Nanobody design against a TrfB-related DNA-binding protein

The target was a TrfB-related DNA-binding protein from Azohydromonas, possibly a single domain of it. Its site was a mostly helical surface with adjoining loops, mixing hydrophobic and charged side chains.

Target sequence: MAKASMTAEEFDVVRERLVKMTPDNAAAARKVLVDGIPPIEVAQQCNMSKQRLNGILNSVRAAANGVPVSWVRVEVWVPPELVQQVRDIEERAKAKLGGTPQ

Starting nanobody, 124 residues: QVQLVESVGGLVQPGDSLRLSCAASGPSAGINAMAWFRQVPGKEREFVSHINIFGDTDYADSVEGRFTISRDSAKRTVYLQMNTLAPEDTAAYYCAAVALGKYPGTRPSDYDSWGQGTLVTVSS

Here is the predicted structure of the unmutated complex.
Amino acid sequence: MAKASMTAEEFDVVRERLVKMTPDNAAAARKVLVDGIPPIEVAQQCNMSKQRLNGILNSVRAAANGVPVSWVRVEVWVPPELVQQVRDIEERAKAKLGGTPQ
Amino acid sequence: QVQLVESVGGLVQPGDSLRLSCAASGPSAGINAMAWFRQVPGKEREFVSHINIFGDTDYADSVEGRFTISRDSAKRTVYLQMNTLAPEDTAAYYCAAVALGKYPGTRPSDYDSWGQGTLVTVSS
């Protein structure tokens, strides 16, 4: 068995942020994250591709971090003088999500 | 609000190991990540390590390879295993947490909740 990363209670709290996720997709994510079943095995059990399961798991990660499931995480090398521009892009995008100042 | 309680630190010799723990009380299921910071008097708090709800970890360059962060979800506890301690590791160590829906970073301002800190002294 692969290592479970969270408890059932933790998953349920994250799940509440995923109102559009179907029960079947949530059950697949739970098998990986709570039950610790390897993703390859869960994909087989649920009759889905590995790519589809990874997409589901990425949606859970996005929900935990407070970003839309359609957002993409990127890693880039930039010169030091451009770092603030990269951060400004993220900040502007987040501001449009709910208009909540911090 | 989540309350964070660190274990007692200690006085150790160079080369020794020490393990810190931080227990969260309250609705810990709403935590995205927990972190360790440290502070030497007169300086700003410095990022040491964090671990998120998925088990992903990150470390400051100064401690990578020597320190290991881990979590026990059932006990609502994170641990910092500190190996090969040196006098420059002497500091007050603080546990911090950030809620679900917020991204954990390496700055103190990225974290919502803080413990009272525990002193680790490595003799010279």

Numbering runs sequentially along each chain and follows no antibody scheme. All structures were modelled, and every effect on binding given here came from a computed assessment of the interface, with nothing measured. Each step made replacements in the best design so far, called the reference, and was compared with it.

Step 1, N32L+L100W, was predicted to be very damaging. In the reference, N32 in CDR1 hydrogen-bonded to target N65. L100 in CDR3 lay against target V13, V14 and A64, with its backbone bonded to target R17. The variant could not be placed reliably. Leucine lacks the amide of asparagine and tryptophan is much bulkier than leucine, so either could have contributed.

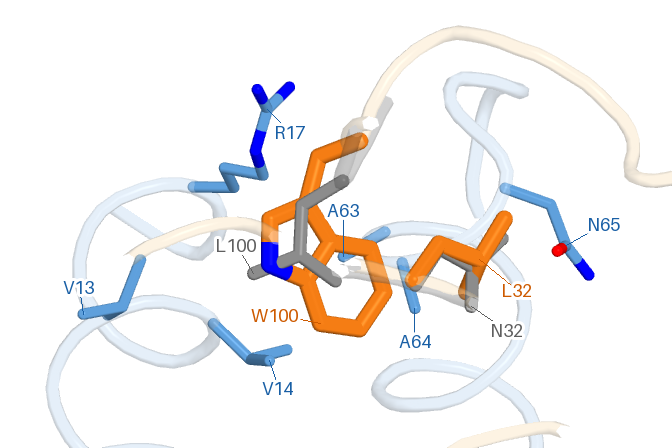
N32L+L100W laid onto the earlier pose near target V13, V14, R17, A64 and N65, with old side chains gray, new ones orange and target residues blue. In every panel, a dashed line is a polar contact in that particular model; only those that persist from model to model count as bonds in the text.

Step 2, L100W alone, was expected to hurt, and again gave no dependable pose. The hydrophobic patch of target V13, V14 and A64 probably accommodated leucine better than a large, rigid indole. The milder loss suggested that N32L had added harm of its own in step 1.

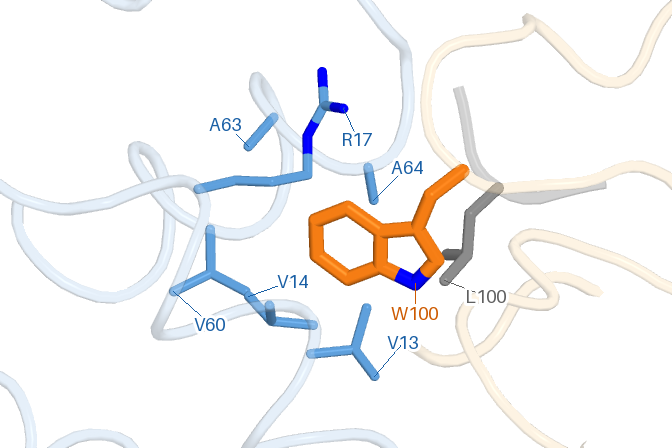
L100W beside target V13, V14, R17 and A64.

Step 3, A29Y+N32R, was predicted to be severely damaging. A29 in CDR1 had rested against target E10, while N32 supplied its bond to target N65. Both new side chains were much larger and may have crowded the interface, but the pose was too uncertain to tell.

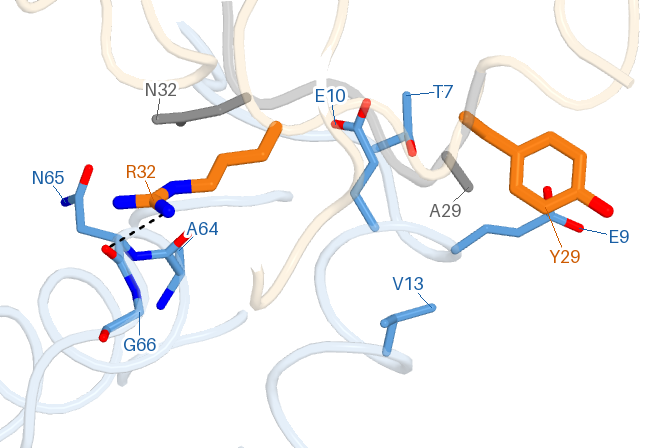
A29Y+N32R near target E9, E10, A64 and N65.

In step 4, D56S+G101L was predicted to be advantageous and became the reference. In CDR2, the salt bridge from D56 to target R61 disappeared, and S56 only grazed target R73. In CDR3, L101 kept the backbone hydrogen bond that glycine had made with target A64 and added side-chain contact with target V13, V14 and R17. Covering this largely nonpolar patch plausibly outweighed the lost bridge, though neither replacement was tested alone.

The pose also shifted. Binder N32 settled against target N65, and binder N52 gained a hydrogen bond to it. Binder F54 moved from target L33 and V60 toward S5, and framework R71 lost its bond to the backbone of target S5.

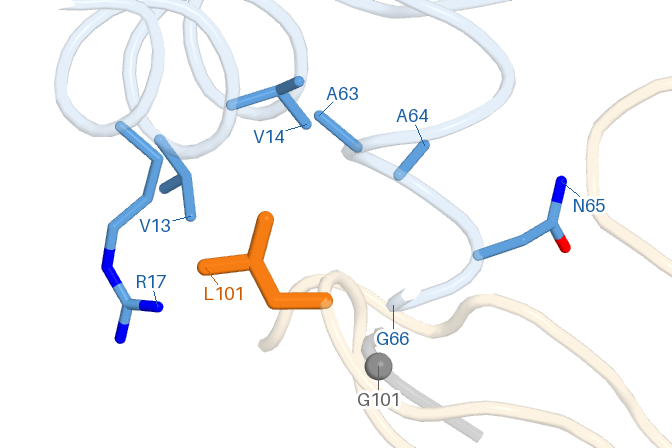
G101L beside target V13, V14, R17 and A64.

Step 5, N32S, was expected to hurt. N32 now hydrogen-bonded to both target N65 and the backbone of target A64, and the serine variant had no trustworthy placement. Serine is polar too, but probably too short to replace an amide that can donate and accept bonds at once.

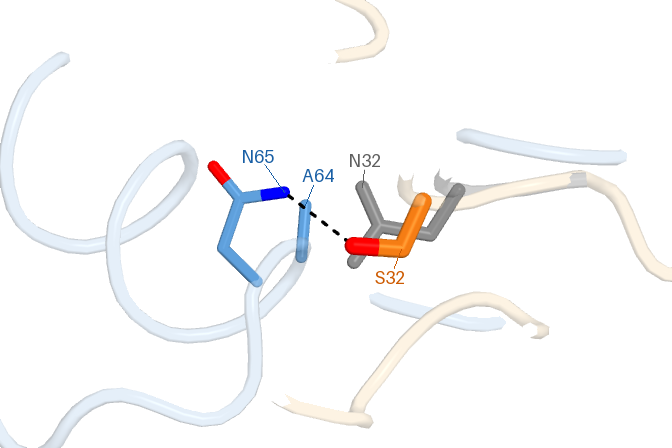
N32S next to target A64 and N65.

For step 6, F54Y, the prediction was heavy damage. F54 in CDR2 had nestled among target S5, M6, R61 and A64, whereas the variant could not be positioned with confidence. Tyrosine adds only a hydroxyl, so the result suggested a snug space with no room or partner for that group.

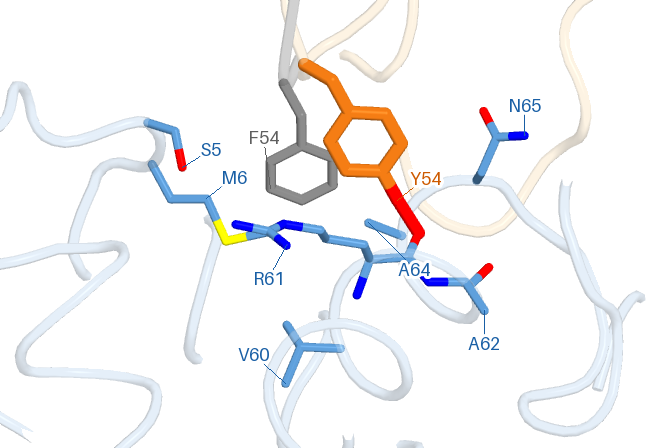
F54Y among target S5, M6, R61 and A64.

Step 7, N52L+K102L, was expected to hurt badly. N52 in CDR2 had hydrogen-bonded to target N65, while K102 in CDR3 only skimmed target A64, N65 and G66. No reliable pose emerged. Losing the amide bond seemed the likelier cause, although the lysine replacement could not be excluded.

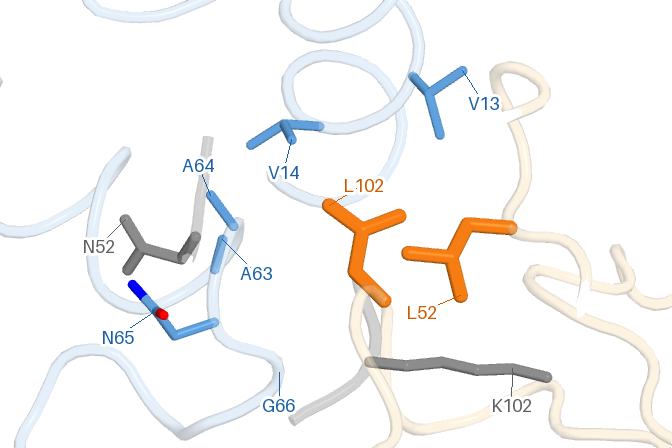
N52L+K102L near target A64, N65 and G66.

Step 8, L101G+Y103R, was predicted to be damaging. Glycine removed the side chain covering target V13, V14 and R17. Arginine displaced a CDR3 tyrosine that had lain along target V67, E90 and K94, hydrogen-bonded to target E90 and paired its backbone with that of target N65. The variant's placement was uncertain, and either loss could have mattered.

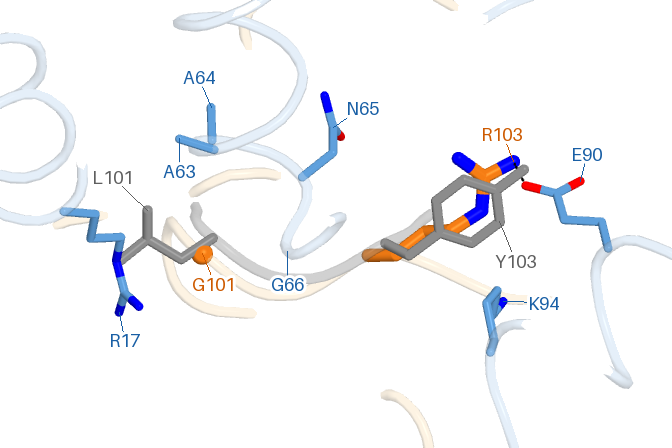
L101G+Y103R with target R17, A64, N65, E90 and K94.

Step 9, D58R, was expected to help and was carried forward. D58 in CDR2 had made no lasting target contact. Arginine formed a salt bridge with target E90, and binder Y103 gained contact with target L97. A long, positive side chain apparently suited this acidic neighbor well enough to offset the nearby like charge of target R87.

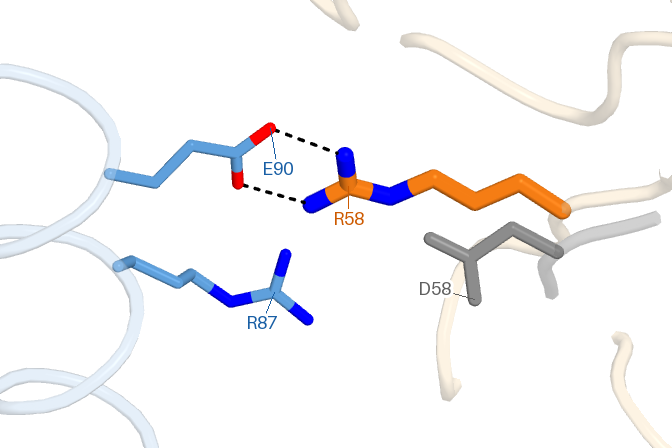
D58R beside target R87 and E90.

Step 10, F54I, was predicted to be highly damaging. Isoleucine kept contact with target R61 but lost the phenyl ring's contacts with target S5, M6 and A64. Farther away, binder Y103 left target L97, and binder R107 lost a salt bridge with target E91. The smaller, branched side chain probably underfilled the space and loosened the wider interface.

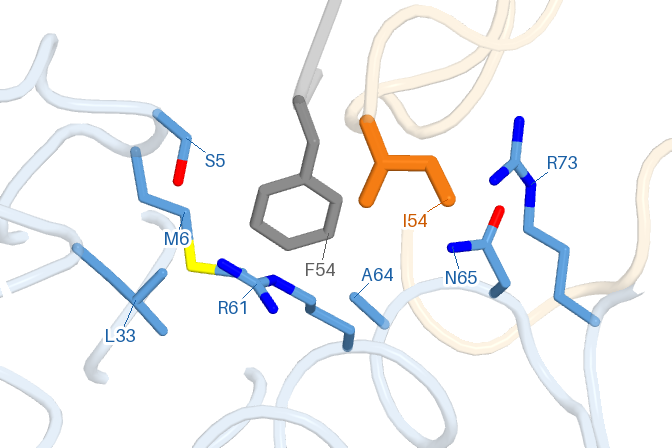
F54I near target S5, M6, R61 and A64.

In step 11, P104R+D110Q was expected to hurt considerably. Both positions lay in CDR3. P104 had sat against target N65, which arginine only brushed. Neutral Q110 gave up the salt bridge from D110 to target K94 and made just faint contact with target A95. Binder N32 lost its bond to target A64, and binder Y103 lost target V67 and its bond to E90. Removing proline may have relaxed the loop, but that effect could not be separated from the lost charge.

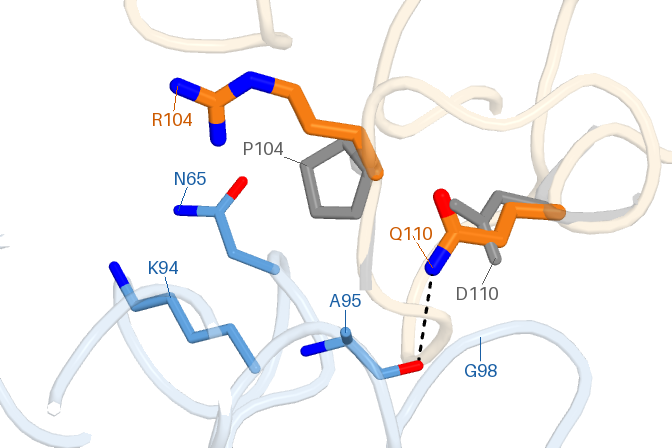
P104R+D110Q near target N65, K94 and A95, with the old binder laid onto the new pose.

Step 12, R58D+Y103R, was predicted to do major damage. Restoring aspartate removed the bridge to target E90. R103 touched target G66 and K94 but lacked the tyrosine's hydrogen bonds and its contacts with target V67 and L97. Binder I53 left target E10, and the bridges from binder D61 to target R87 and binder R107 to target E91 broke. Undoing step 9 presumably explained part of the loss, and arginine seemed a poor substitute for the ring.

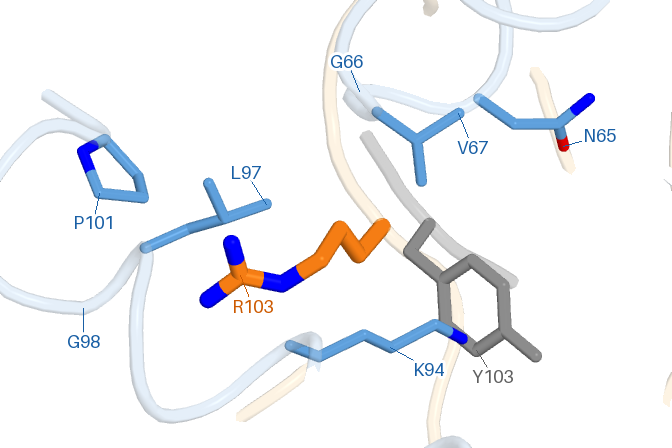
Y103R near target N65, G66, V67, K94 and L97.

Step 13, S28N+P104E, was expected to hurt. Position 28 in CDR1 stayed peripheral, trading marginal contact with target E10 for marginal contact with target E9. Glutamate largely lost the proline's contact with target N65. Binder F54 gained contact with that residue, but binder N32 lost its bond to target A64 and binder R107 its bridge to target E91. The proline replacement was the more plausible cause.

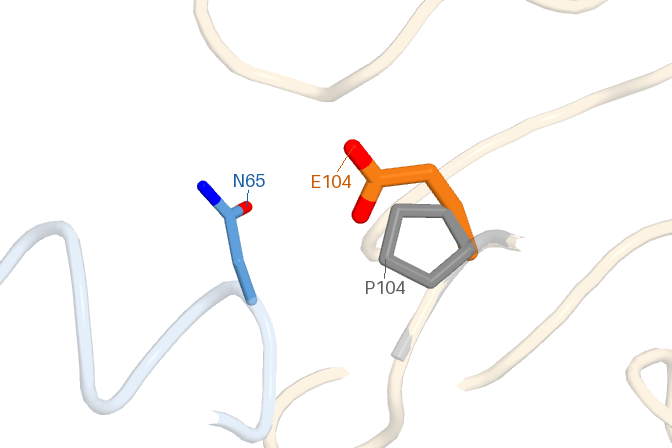
P104E next to target N65.

Step 14, F54L+Y103F, was predicted to be strongly damaging. Like isoleucine, L54 retained only target R61. F103 lay against target G66, K94, A95, L97 and G98, without the hydrogen bonds to target E90 and N65. Binder R58 gained contact with target R87 and a bridge to E91, while binder R107 and D110 lost their bridges. Given step 10, position 54 might have explained the result by itself, leaving the value of the tyrosine hydroxyl unsettled.

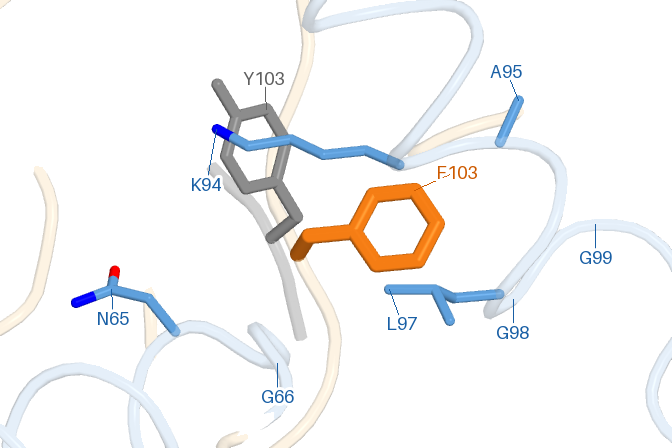
Y103F near target N65, G66, K94, A95, L97 and G98.

The prediction for step 15, R58M+P104Y, was that it would hurt. Uncharged methionine lost the bridge to target E90 and found no stable partner. Y104 kept contact with target N65, but binder I53, D61 and Y103 lost contacts with target E10, R87 and V67, respectively. Length without charge appeared insufficient at 58, although losing the proline may also have counted.

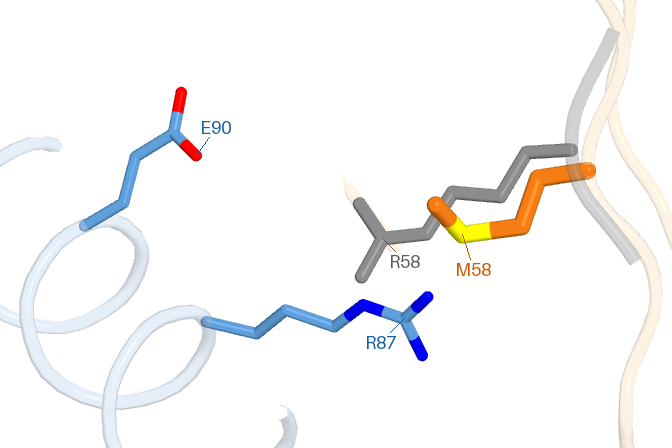
R58M near target R87 and E90.

Step 16, R58L+D110E, was predicted to be damaging. Leucine abandoned target E90 and only grazed target R73, and binder Y103 lost target L97. E110 preserved the salt bridge with target K94, which made the missing arginine the likelier explanation.

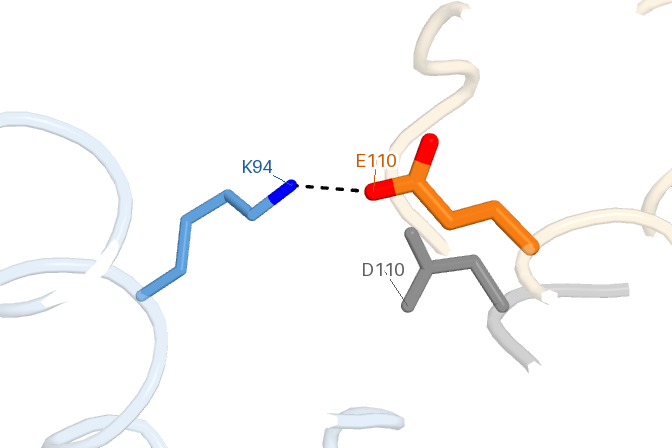
D110E beside target K94.

Step 17, S28T+S56N, was predicted to be advantageous and became the reference. T28 had no persistent contact, where serine had just brushed target E10. N56 lay against target R73, which the shorter serine had scarcely reached. A neutral amide can sit beside arginine without repulsion, so this contact offered a reasonable explanation, though the replacements were not separated.

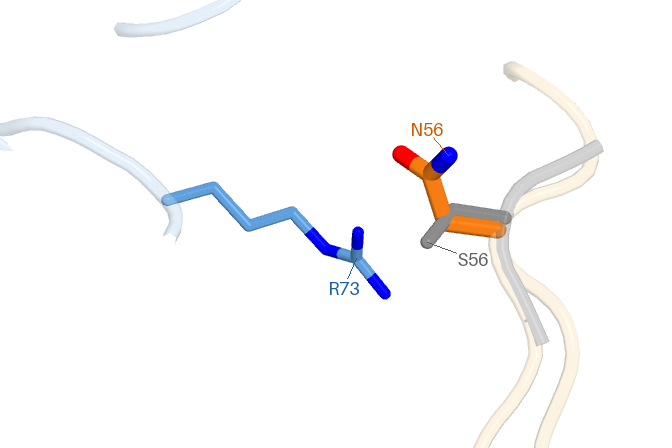
S56N beside target R73.

Step 18, A99P+T106R, was predicted to be tolerated, with essentially no change, and the reference stayed. In CDR3, position 99 had no steady target contact before or after. R106 reached target R87, which threonine had not, but brought like charges together. Binder R58 was no longer close to target R87, and binder D110 gained closer contact with target K94. Added contact and repulsion may have cancelled.

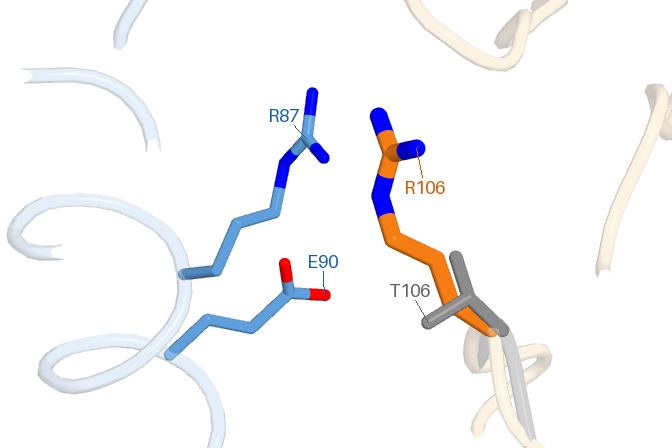
T106R near target R87 and E90.

The best design overall came from step 17 and differed from the start by S28T+D56N+D58R+G101L. It was predicted to bind far better than the starting nanobody, with moderate confidence in the modelled interface.

Final sequence: QVQLVESVGGLVQPGDSLRLSCAASGPTAGINAMAWFRQVPGKEREFVSHINIFGNTRYADSVEGRFTISRDSAKRTVYLQMNTLAPEDTAAYYCAAVALLKYPGTRPSDYDSWGQGTLVTVSS

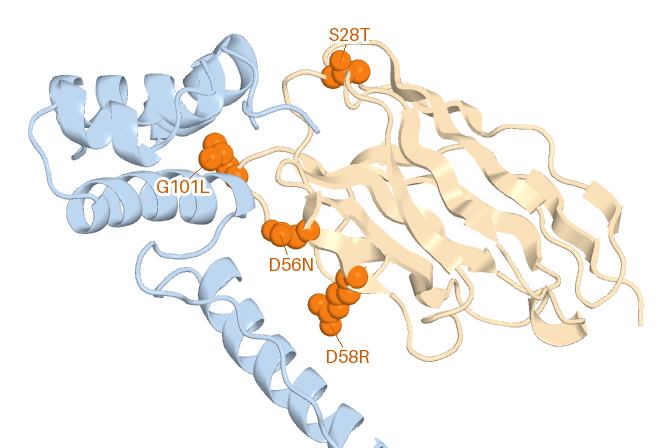
The whole final complex, with the target pale blue, the binder pale orange and side chains that differ from the start as orange spheres.

Against this target, the predictions favored closely fitting hydrophobic side chains around a hydrogen-bonded center. Binder L100 and L101 covered the patch around target V13, V14 and A64. Binder F54 filled the space among target S5, M6, R61 and A64, with I53 alongside. The amides of binder N32 and N52 bonded to target N65, and binder Y103 combined ring contact near target V67, K94 and L97 with a hydrogen bond to E90.

Around these, the predictions favored complementary charges, most clearly arginine at binder position 58 facing target E90. The final model also paired binder D61, K75, R107 and D110 with target R87, E10, E91 and K94, respectively, and set neutral binder N56 against target R73. The clearest things to avoid in the binder were tryptophan at 100, serine at 32, and a hydroxyl or smaller aliphatic side chain at 54. Variants that removed N52, R58, Y103 or P104 were also predicted to be worse, although each carried a second replacement.